Interviewer: The target is an FMN-binding domain-containing protein from Sphaerochaeta: MIILIIAGQITFKRVQRNLEGLKDLSVVTPPLSSIKDGTYEGGFAMFPVKVKVAATIKEGTISDLQLLEHRSGQGQPAEAILASVLTEQKLDVDTISGATYSSIVILKAIEDAMKKAQ

The starting binder is a nanobody: QVQLQESGGGLEQAGDSLRLSCAASGLSISFLTIGWFRQAPGKEREFVAYIRVYDGSTYYTNSVKGRFTISRDNAKNTVYLQMNSLKPEDTAVYYCARVVIYYDDPDNYSADYWGQGTQVTVSS

Predicted complex (target, then binder):
């Protein structure tokens, strides 16, 4: 009992530290004109959240985004950020209220996909 | 991980209609592309149609254009294949899958998370 409580506290503190550090991550939109047309897969994971996406670039625009995997606890509302990226054509978009952590992880996964295409 | 389950297959006569369902669980379909495929006895599995769920855009193989309609219902997390004017040649096991289309080329795709399949039999 006591060992499980201590392990739970250690895990919670680790998750809390990871979540706070993730908010300081920068998300950079690669110049869309520099990305070749195609579909590129990207991912980003920071315990406990994991995301995988596919991004399609056509003629200097993000023409499609697919959310291939989203492991999260309470972060499902952040999935709406994909619509913001498609509308605004940049990764520097407002995060989803109440789901900032998953929003950033999703944006980092898209960034990863786009960087693979440079 | 998304899981897909087909339903709605059956025995029909030529000229009849039938609607197949592809129910998804484990992930919202809202930002997926879902496709229907079929495999006739003794033949390789072939592409039938896909839908990009976010914007509803669709693509069909030539042999089903004008007869089949793929659609989505985000609230039910389900994709449908409405099959009208059925022909004996449509007899197959129908599968749905998650699809990624490369370079906007419908012949250049990957597909995974295949469902179990549903049998459609069309007699003359």
């Amino acid at each position: 009992m006591i060992i499980l409580i201590i392990a739970g506290q250690i895990t919670f503190k680790r998750v809390q530290r990871n979540l706070e550090g993730l908010k300081d991550l920068s998300v950079v939109t690669p110049p869309l004109s520099s990305i070749k047309d195609g579909t590129y897969e990207g991912g980003f994971a920071m315990f406990p959240v994991k995301v995988k996406v596919a991004a399609t670039i056509k003629e200097g625009t993000i023409s499609d985004l697919q959310l291939l995997e989203h492991r999260s606890g309470q972060g499902q509302p952040a999935e709406a950020i994909l619509a913001s990226v498609l509308t605004e054509q940049k990764l520097d978009v407002d995060t989803i209220s109440g789901a900032t952590y998953s929003s950033i992880v999703i944006l980092k996964a898209i960034e990863d996909a786009m960087k693979k295409a440079q | 991980q998304v899981q897909l389950q087909e339903s709605g297959g059956g025995l029909e006569q030529a000229g009849d209609s039938l609607r197949l369902s592809c129910a998804a669980s484990g992930l919202s379909i809202s930002f997926l592309t879902i496709g229907w495929f079929r495999q006739a006895p003794g033949k390789e599995r072939e592409f039938v149609a896909y839908i990009r769920v976010y914007d509803g855009s669709t693509y069909y193989t030539n042999s089903v254009k004008g007869r089949f309609t793929i659609s989505r219902d985000n609230a039910k997390n389900t994709v449908y294949l409405q099959m009208n004017s059925l022909k004996p040649e449509d007899t197959a096991v129908y599968y749905c899958a998650r699809v990624v289309i490369y370079y906007d080329d419908p012949d250049n795709y990957s597909a995974d998370y295949w469902g179990q399949g549903t049998q459609v039999t069309v007699s003359s």

Where do they meet?

Designer: No binding has been measured; every structure and outcome here is a computed prediction. Numbering is sequential, not an antibody scheme. The binder's CDR1 and CDR2 loops cover the target's strand around D64 to L67 and its helical residues L82, A83 and L86. CDR3 reaches target G38, T39, K58 and L68.

Interviewer: With L32→S and V100→I, would the binder hold on more firmly?

Designer: Yes, more firmly, by prediction. Binder V100 only grazes the target, whereas the larger isoleucine rests against target L68. Binder position 32 stays marginal. Better hydrophobic packing may explain the gain, though this step isolates neither mutation. Both enter the incumbent, the best design so far.

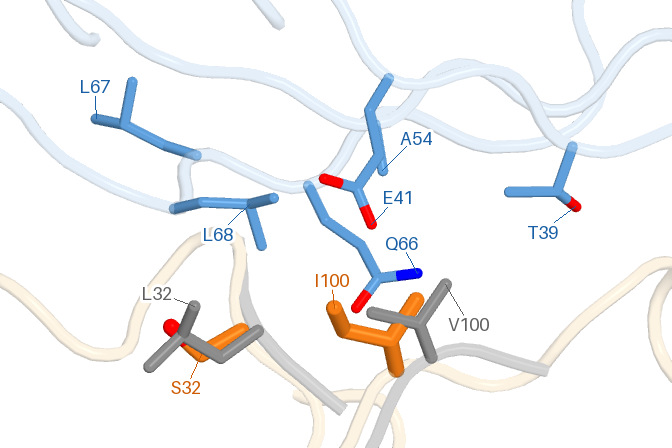
V100→I and L32→S near target Q66, L67 and L68, with old side chains gray, new ones orange and target residues blue. Here and below, any dashes link polar atoms that lie close in one sampled model; the text goes by what most predictions agree on, which may be fewer bonds.

Interviewer: Does F31→L bind better or worse than the incumbent?

Designer: Far worse; predicted binding drops. Binder F31 hydrogen-bonds backbone to backbone with target L67 and lies against L82 and A83. With leucine, no reliable pose emerges, suggesting that hydrophobicity alone cannot replace the ring.

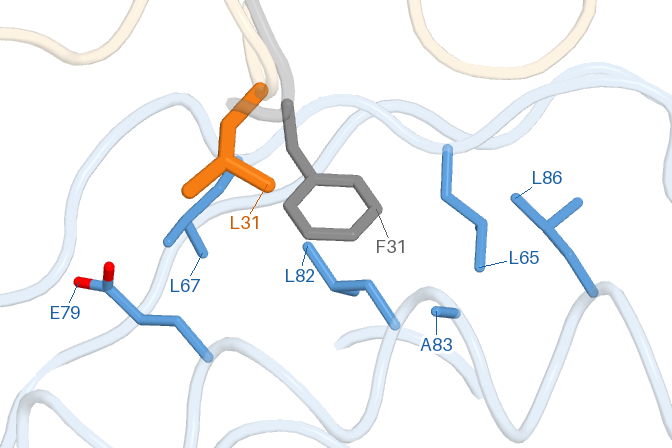
F31→L beside target L67, L82 and A83.

Interviewer: Does T33→N with R98→V improve binding?

Designer: No, modelled binding declines steeply, leaving the pose uncertain. Binder T33 only brushes target Q66 in the incumbent, but R98 leans on target L68 and hydrogen-bonds to its backbone. Valine's side chain cannot make that bond, although either mutation could be responsible.

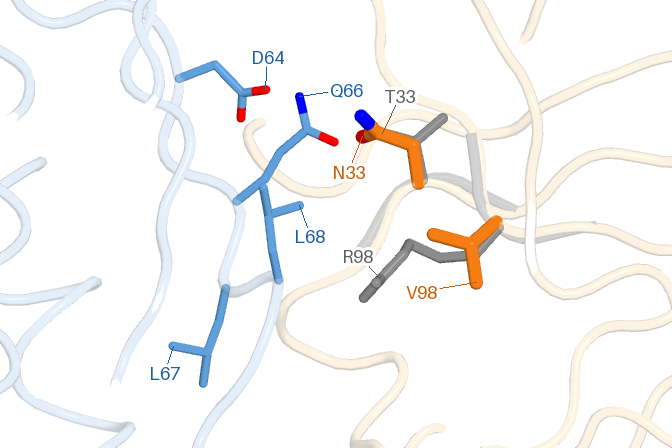
R98→V and T33→N, overlaid on the incumbent's pose near target Q66 and L68.

Interviewer: Would L27→F with R98→N give a firmer hold?

Designer: No, a much weaker one is predicted, with no convincing placement. Binder L27 contacts target L67 and H70, where a ring might crowd, and asparagine is probably too short for R98's bond to target L68. The effects cannot be separated.

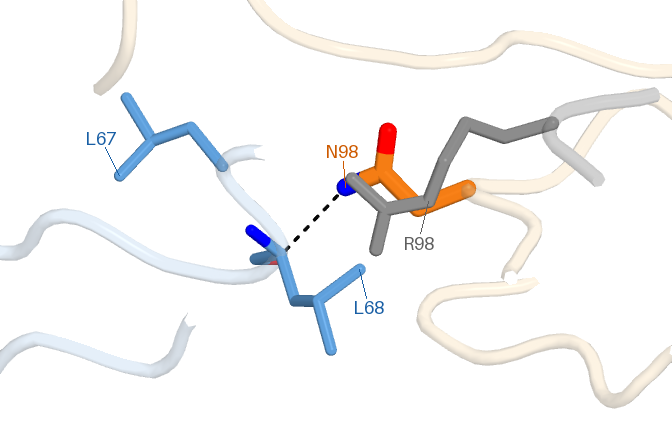
R98→N beside target L67 and L68.

Interviewer: Is R52→K with R98→D better or worse?

Designer: Far worse; computed binding drops and the pose is unresolved. Binder R52 forms a salt bridge with target D64. Lysine keeps the charge but lacks arginine's branched hydrogen-bonding head, while aspartate cannot donate R98's bond to target L68. Either could matter.

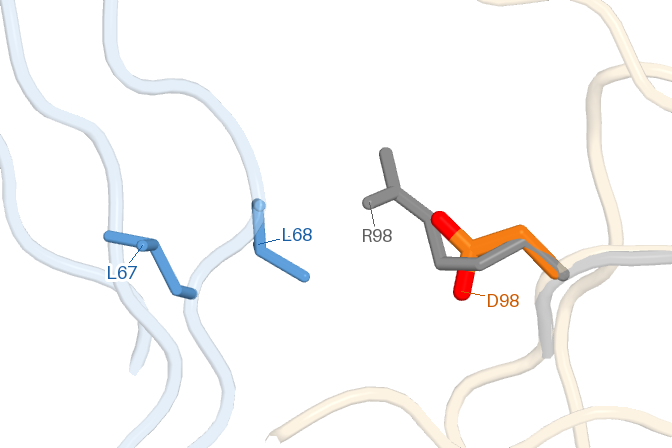
R98→D, overlaid on the incumbent's pose near target L67 and L68.

Interviewer: Is binding improved by F31→Y with I100→M?

Designer: No, predicted binding declines sharply, with no dependable pose. Tyrosine brings a hydroxyl toward the nonpolar target L82 and A83, and flexible methionine replaces the branched side chain on target L68. Burying that hydroxyl may be costly, but this pair cannot establish it.

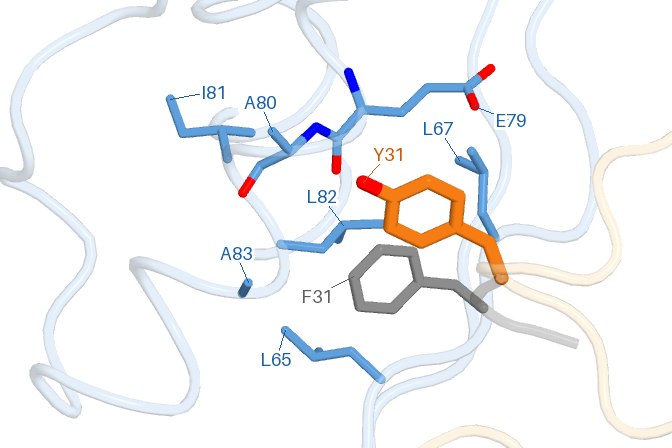
F31→Y, overlaid on the incumbent's pose near target L67, L82 and A83.

Interviewer: Would T33→V hold the target more firmly?

Designer: No, about as firmly as before, in the prediction. Valine sits more snugly against target Q66 than the similarly shaped threonine, without evident benefit. The incumbent keeps T33.

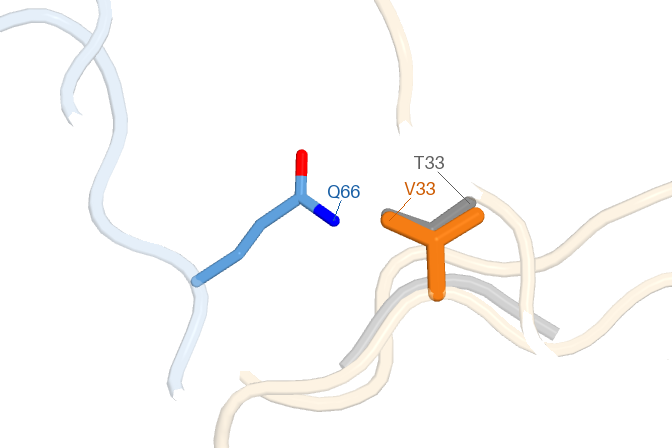
T33→V beside target Q66.

Interviewer: Suppose I order F31→R. Better or worse?

Designer: Far worse; expected binding drops, and the binder has no clear placement. A charged side chain probably suits target L82 and A83 poorly compared with phenylalanine's nonpolar ring.

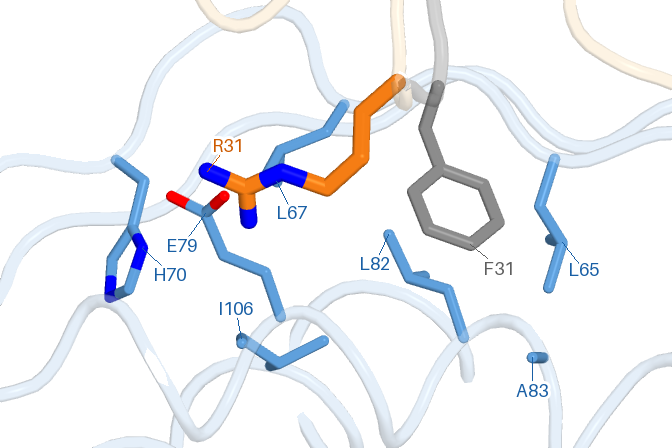
F31→R, overlaid on the incumbent's pose near target L67, E79, L82 and A83.

Interviewer: Does Y103→D improve on the incumbent?

Designer: Yes, predicted binding improves. Binder position 103 keeps its backbone hydrogen bond to target T39, and aspartate adds another to that residue's backbone. A short hydrogen-bond acceptor plausibly suits this strand. D103 is carried forward.

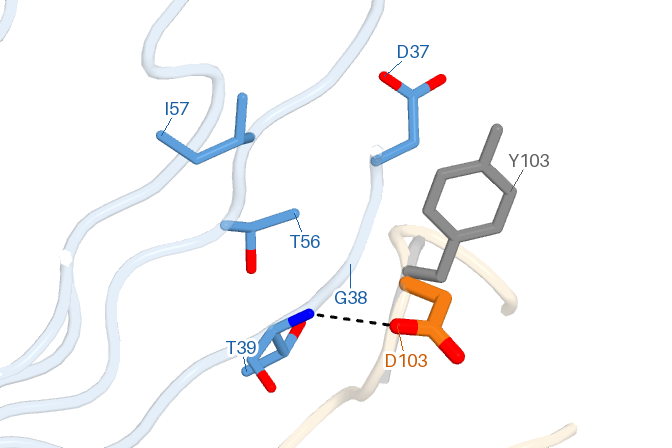
Y103→D beside target D37, G38 and T39.

Interviewer: Would R98→S with D104→F tighten the hold?

Designer: No, the modelled hold is far weaker, and no trustworthy pose remains. Serine probably cannot match R98's reach to target L68, and phenylalanine cannot make the hydrogen bond that binder D104 has with target S63. Their shares of the loss are unknown.

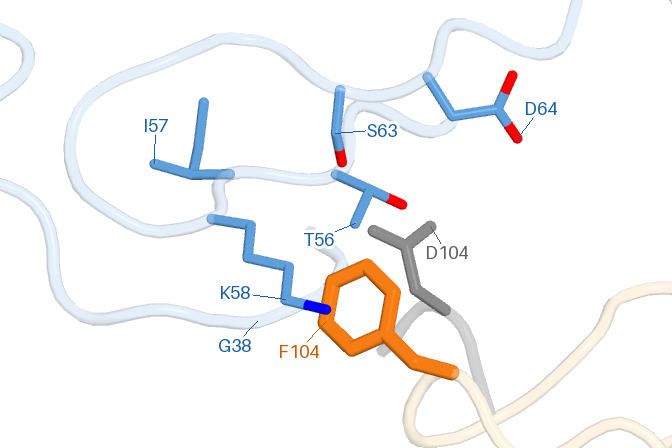
D104→F, overlaid on the incumbent's pose near target K58, S63 and D64.

Interviewer: Does D103→P with P106→K bind better or worse?

Designer: Neither, it's predicted to be about the same. Binder P103 trades the hydrogen bonds to target T39 for packing against D37, G38, T56 and K58. Binder I101 gains a backbone bond to target T39, perhaps compensating. Position 106 makes no lasting contact either way. The incumbent stays.

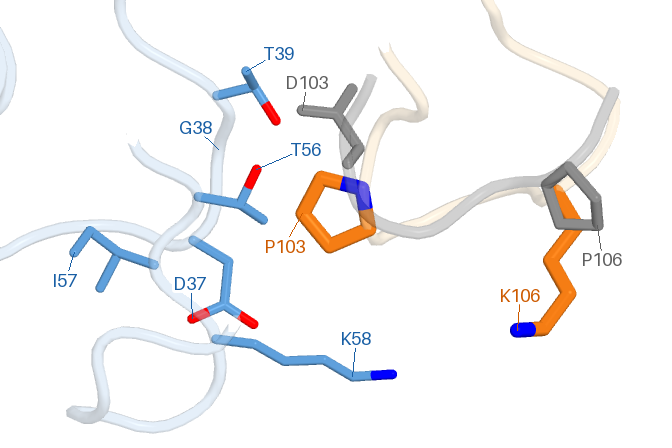
D103→P and P106→K with target G38, T39, T56 and K58.

Interviewer: Does F31→P improve binding?

Designer: No, computed binding declines heavily, without a settled pose. Proline lacks a backbone amide hydrogen and constrains the loop, so it may disrupt pairing with target L67 besides removing the ring from target L82 and A83.

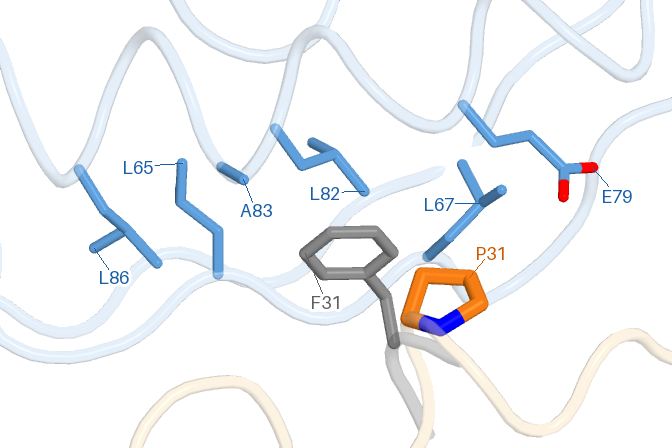
F31→P beside target L67, L82 and A83.

Interviewer: With R52→H, would the binder grip more firmly?

Designer: No, far less firmly, by prediction. Histidine hydrogen-bonds to target D64 but loses arginine's salt bridge and packing, suggesting that charge and reach matter. Binder F31 also shifts from target A83 toward E79 and A80, and binder Y54 gains a bond to target L65's backbone, without rescuing the design.

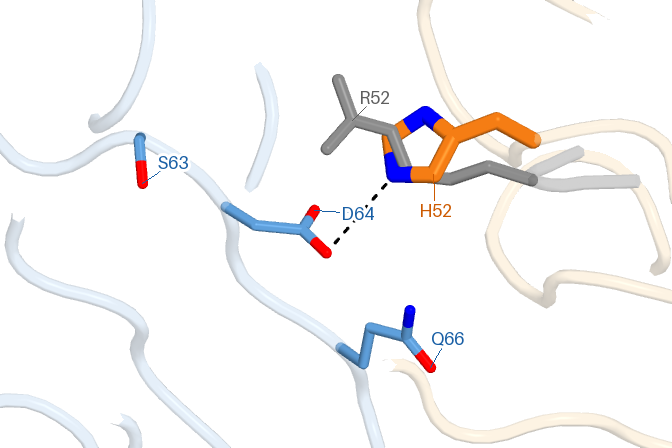
R52→H beside target S63, D64 and Q66.

Interviewer: Is D104→R better or worse?

Designer: Neither; modelled binding is about the same. Aspartate's hydrogen bond to target S63 gives way to one with that residue's backbone, plus contact with target D64. The position appears to tolerate either charge, and the incumbent retains D104.

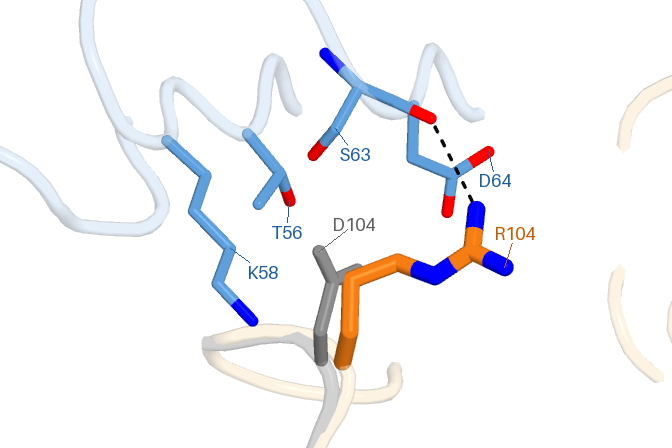
D104→R beside target K58, S63 and D64.

Interviewer: Is I100→L with D103→H an improvement?

Designer: No, predicted binding declines. Leucine settles against target E41 and A54 instead of L68. Histidine keeps the backbone bond to target T39 but loses aspartate's additional one. Either change may contribute.

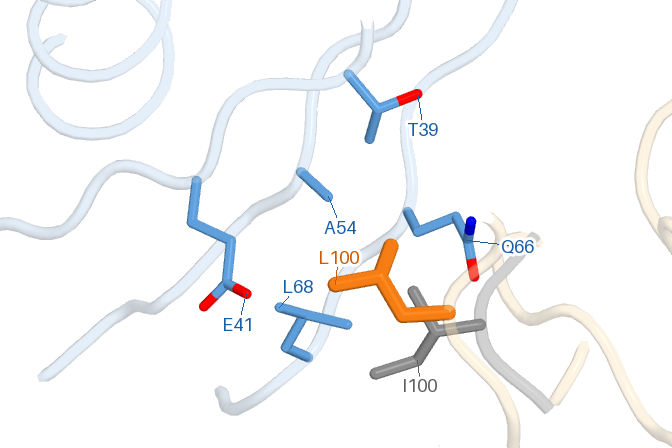
I100→L beside target E41, A54 and L68.

Interviewer: Would D55→S hold on more firmly?

Designer: Yes, more firmly, as modelled. Neither residue steadily touches the target, so direct contacts don't explain it. Elsewhere, binder T33 gains a hydrogen bond to target Q66 and binder I100 reaches target E41, while binder D103 loses its bonds to target T39. The benefit may come from the loops adjusting. S55 joins the incumbent.

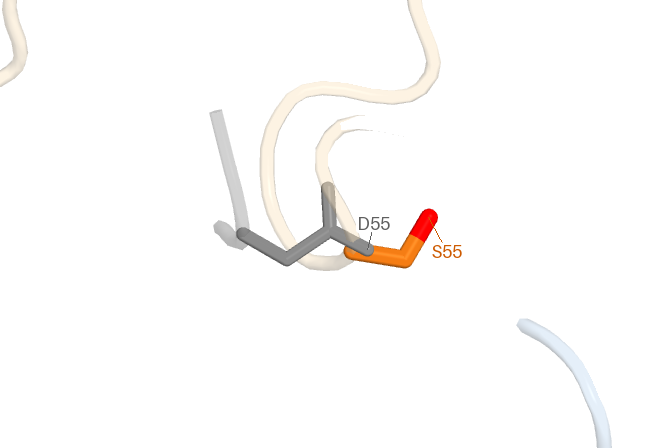
D55→S, with no target residue near enough to draw.

Interviewer: Does Y54→F bind better or worse?

Designer: Worse; predicted binding drops. Both rings lie against target A83 and L86, so the contacts leave the hydroxyl's apparent value unexplained.

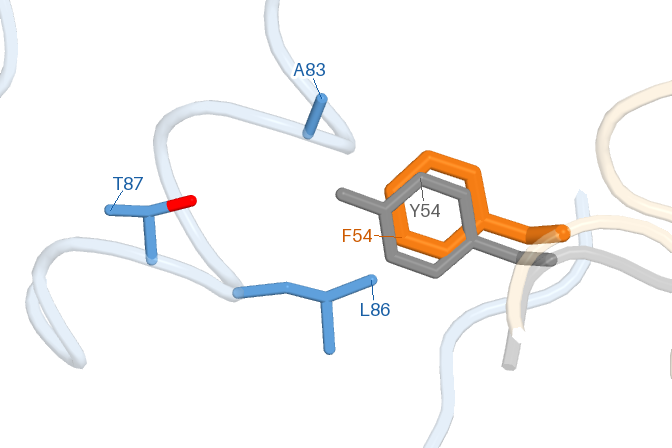
Y54→F beside target A83, L86 and T87.

Interviewer: Does T33→E with Y54→W improve binding?

Designer: No, computed binding declines greatly. Glutamate gives up threonine's hydrogen bonds to target Q66 and puts negative charge near target D64. Tryptophan keeps target A83 and L86, adding contact with L82 and a bond to L65's backbone. Binder F31 slides from target A83 toward E79 and A80, and binder S32 bonds to target L67's backbone. Binder R52 and I100 lose their packing against target D64 and E41, respectively. Repulsion, added bulk or both may be responsible.

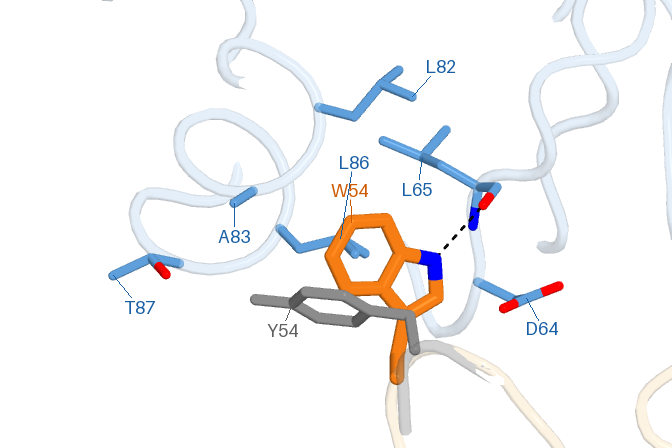
Y54→W beside target L65, L82, A83 and L86.

Interviewer: Which design is best overall?

Designer: The one carrying L32→S, D55→S, V100→I and Y103→D. It is predicted to bind far better than the start, with moderate confidence in its interface: QVQLQESGGGLEQAGDSLRLSCAASGLSISFSTIGWFRQAPGKEREFVAYIRVYSGSTYYTNSVKGRFTISRDNAKNTVYLQMNSLKPEDTAVYYCARVIIYDDDPDNYSADYWGQGTQVTVSS

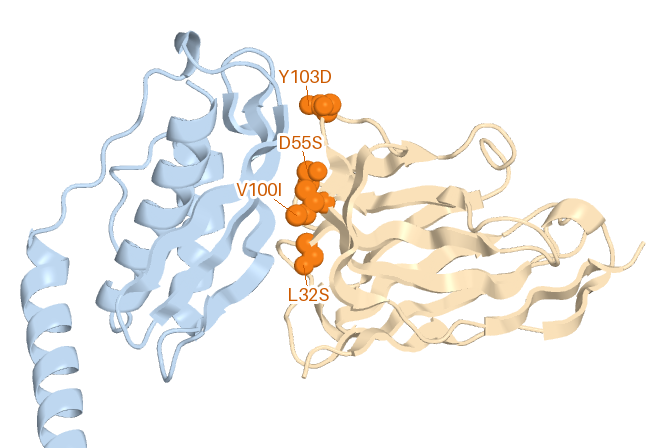
The final complex, with the target pale blue, the binder pale orange and side chains that differ from the start as orange spheres.

Interviewer: What does this target want from a binder?

Designer: The predictions favor phenylalanine at binder position 31, pairing with target L67 and covering L82 and A83. They favor arginine at 52 for the salt bridge to target D64, and tyrosine at 54 against target A83 and L86. Binder R98 looks worth keeping on target L68, though it is only ever replaced alongside another mutation.

Around that core, they favor a small uncharged residue at binder 33 beside target Q66, serine over aspartate at 55, and probably isoleucine at 100 against target E41 and L68. Binder I101 and Y102 hold target T39, with Y102 also bonding to target E41. Aspartate is preferred to tyrosine at 103, although its bonds do not persist. Binder D104 ends in a salt bridge with target K58, but arginine is tolerated there in an earlier incumbent.

The predictions argue against replacing F31, putting histidine at 52 or removing Y54's hydroxyl, and, more tentatively, against shortening R98 or placing negative charge beside target D64.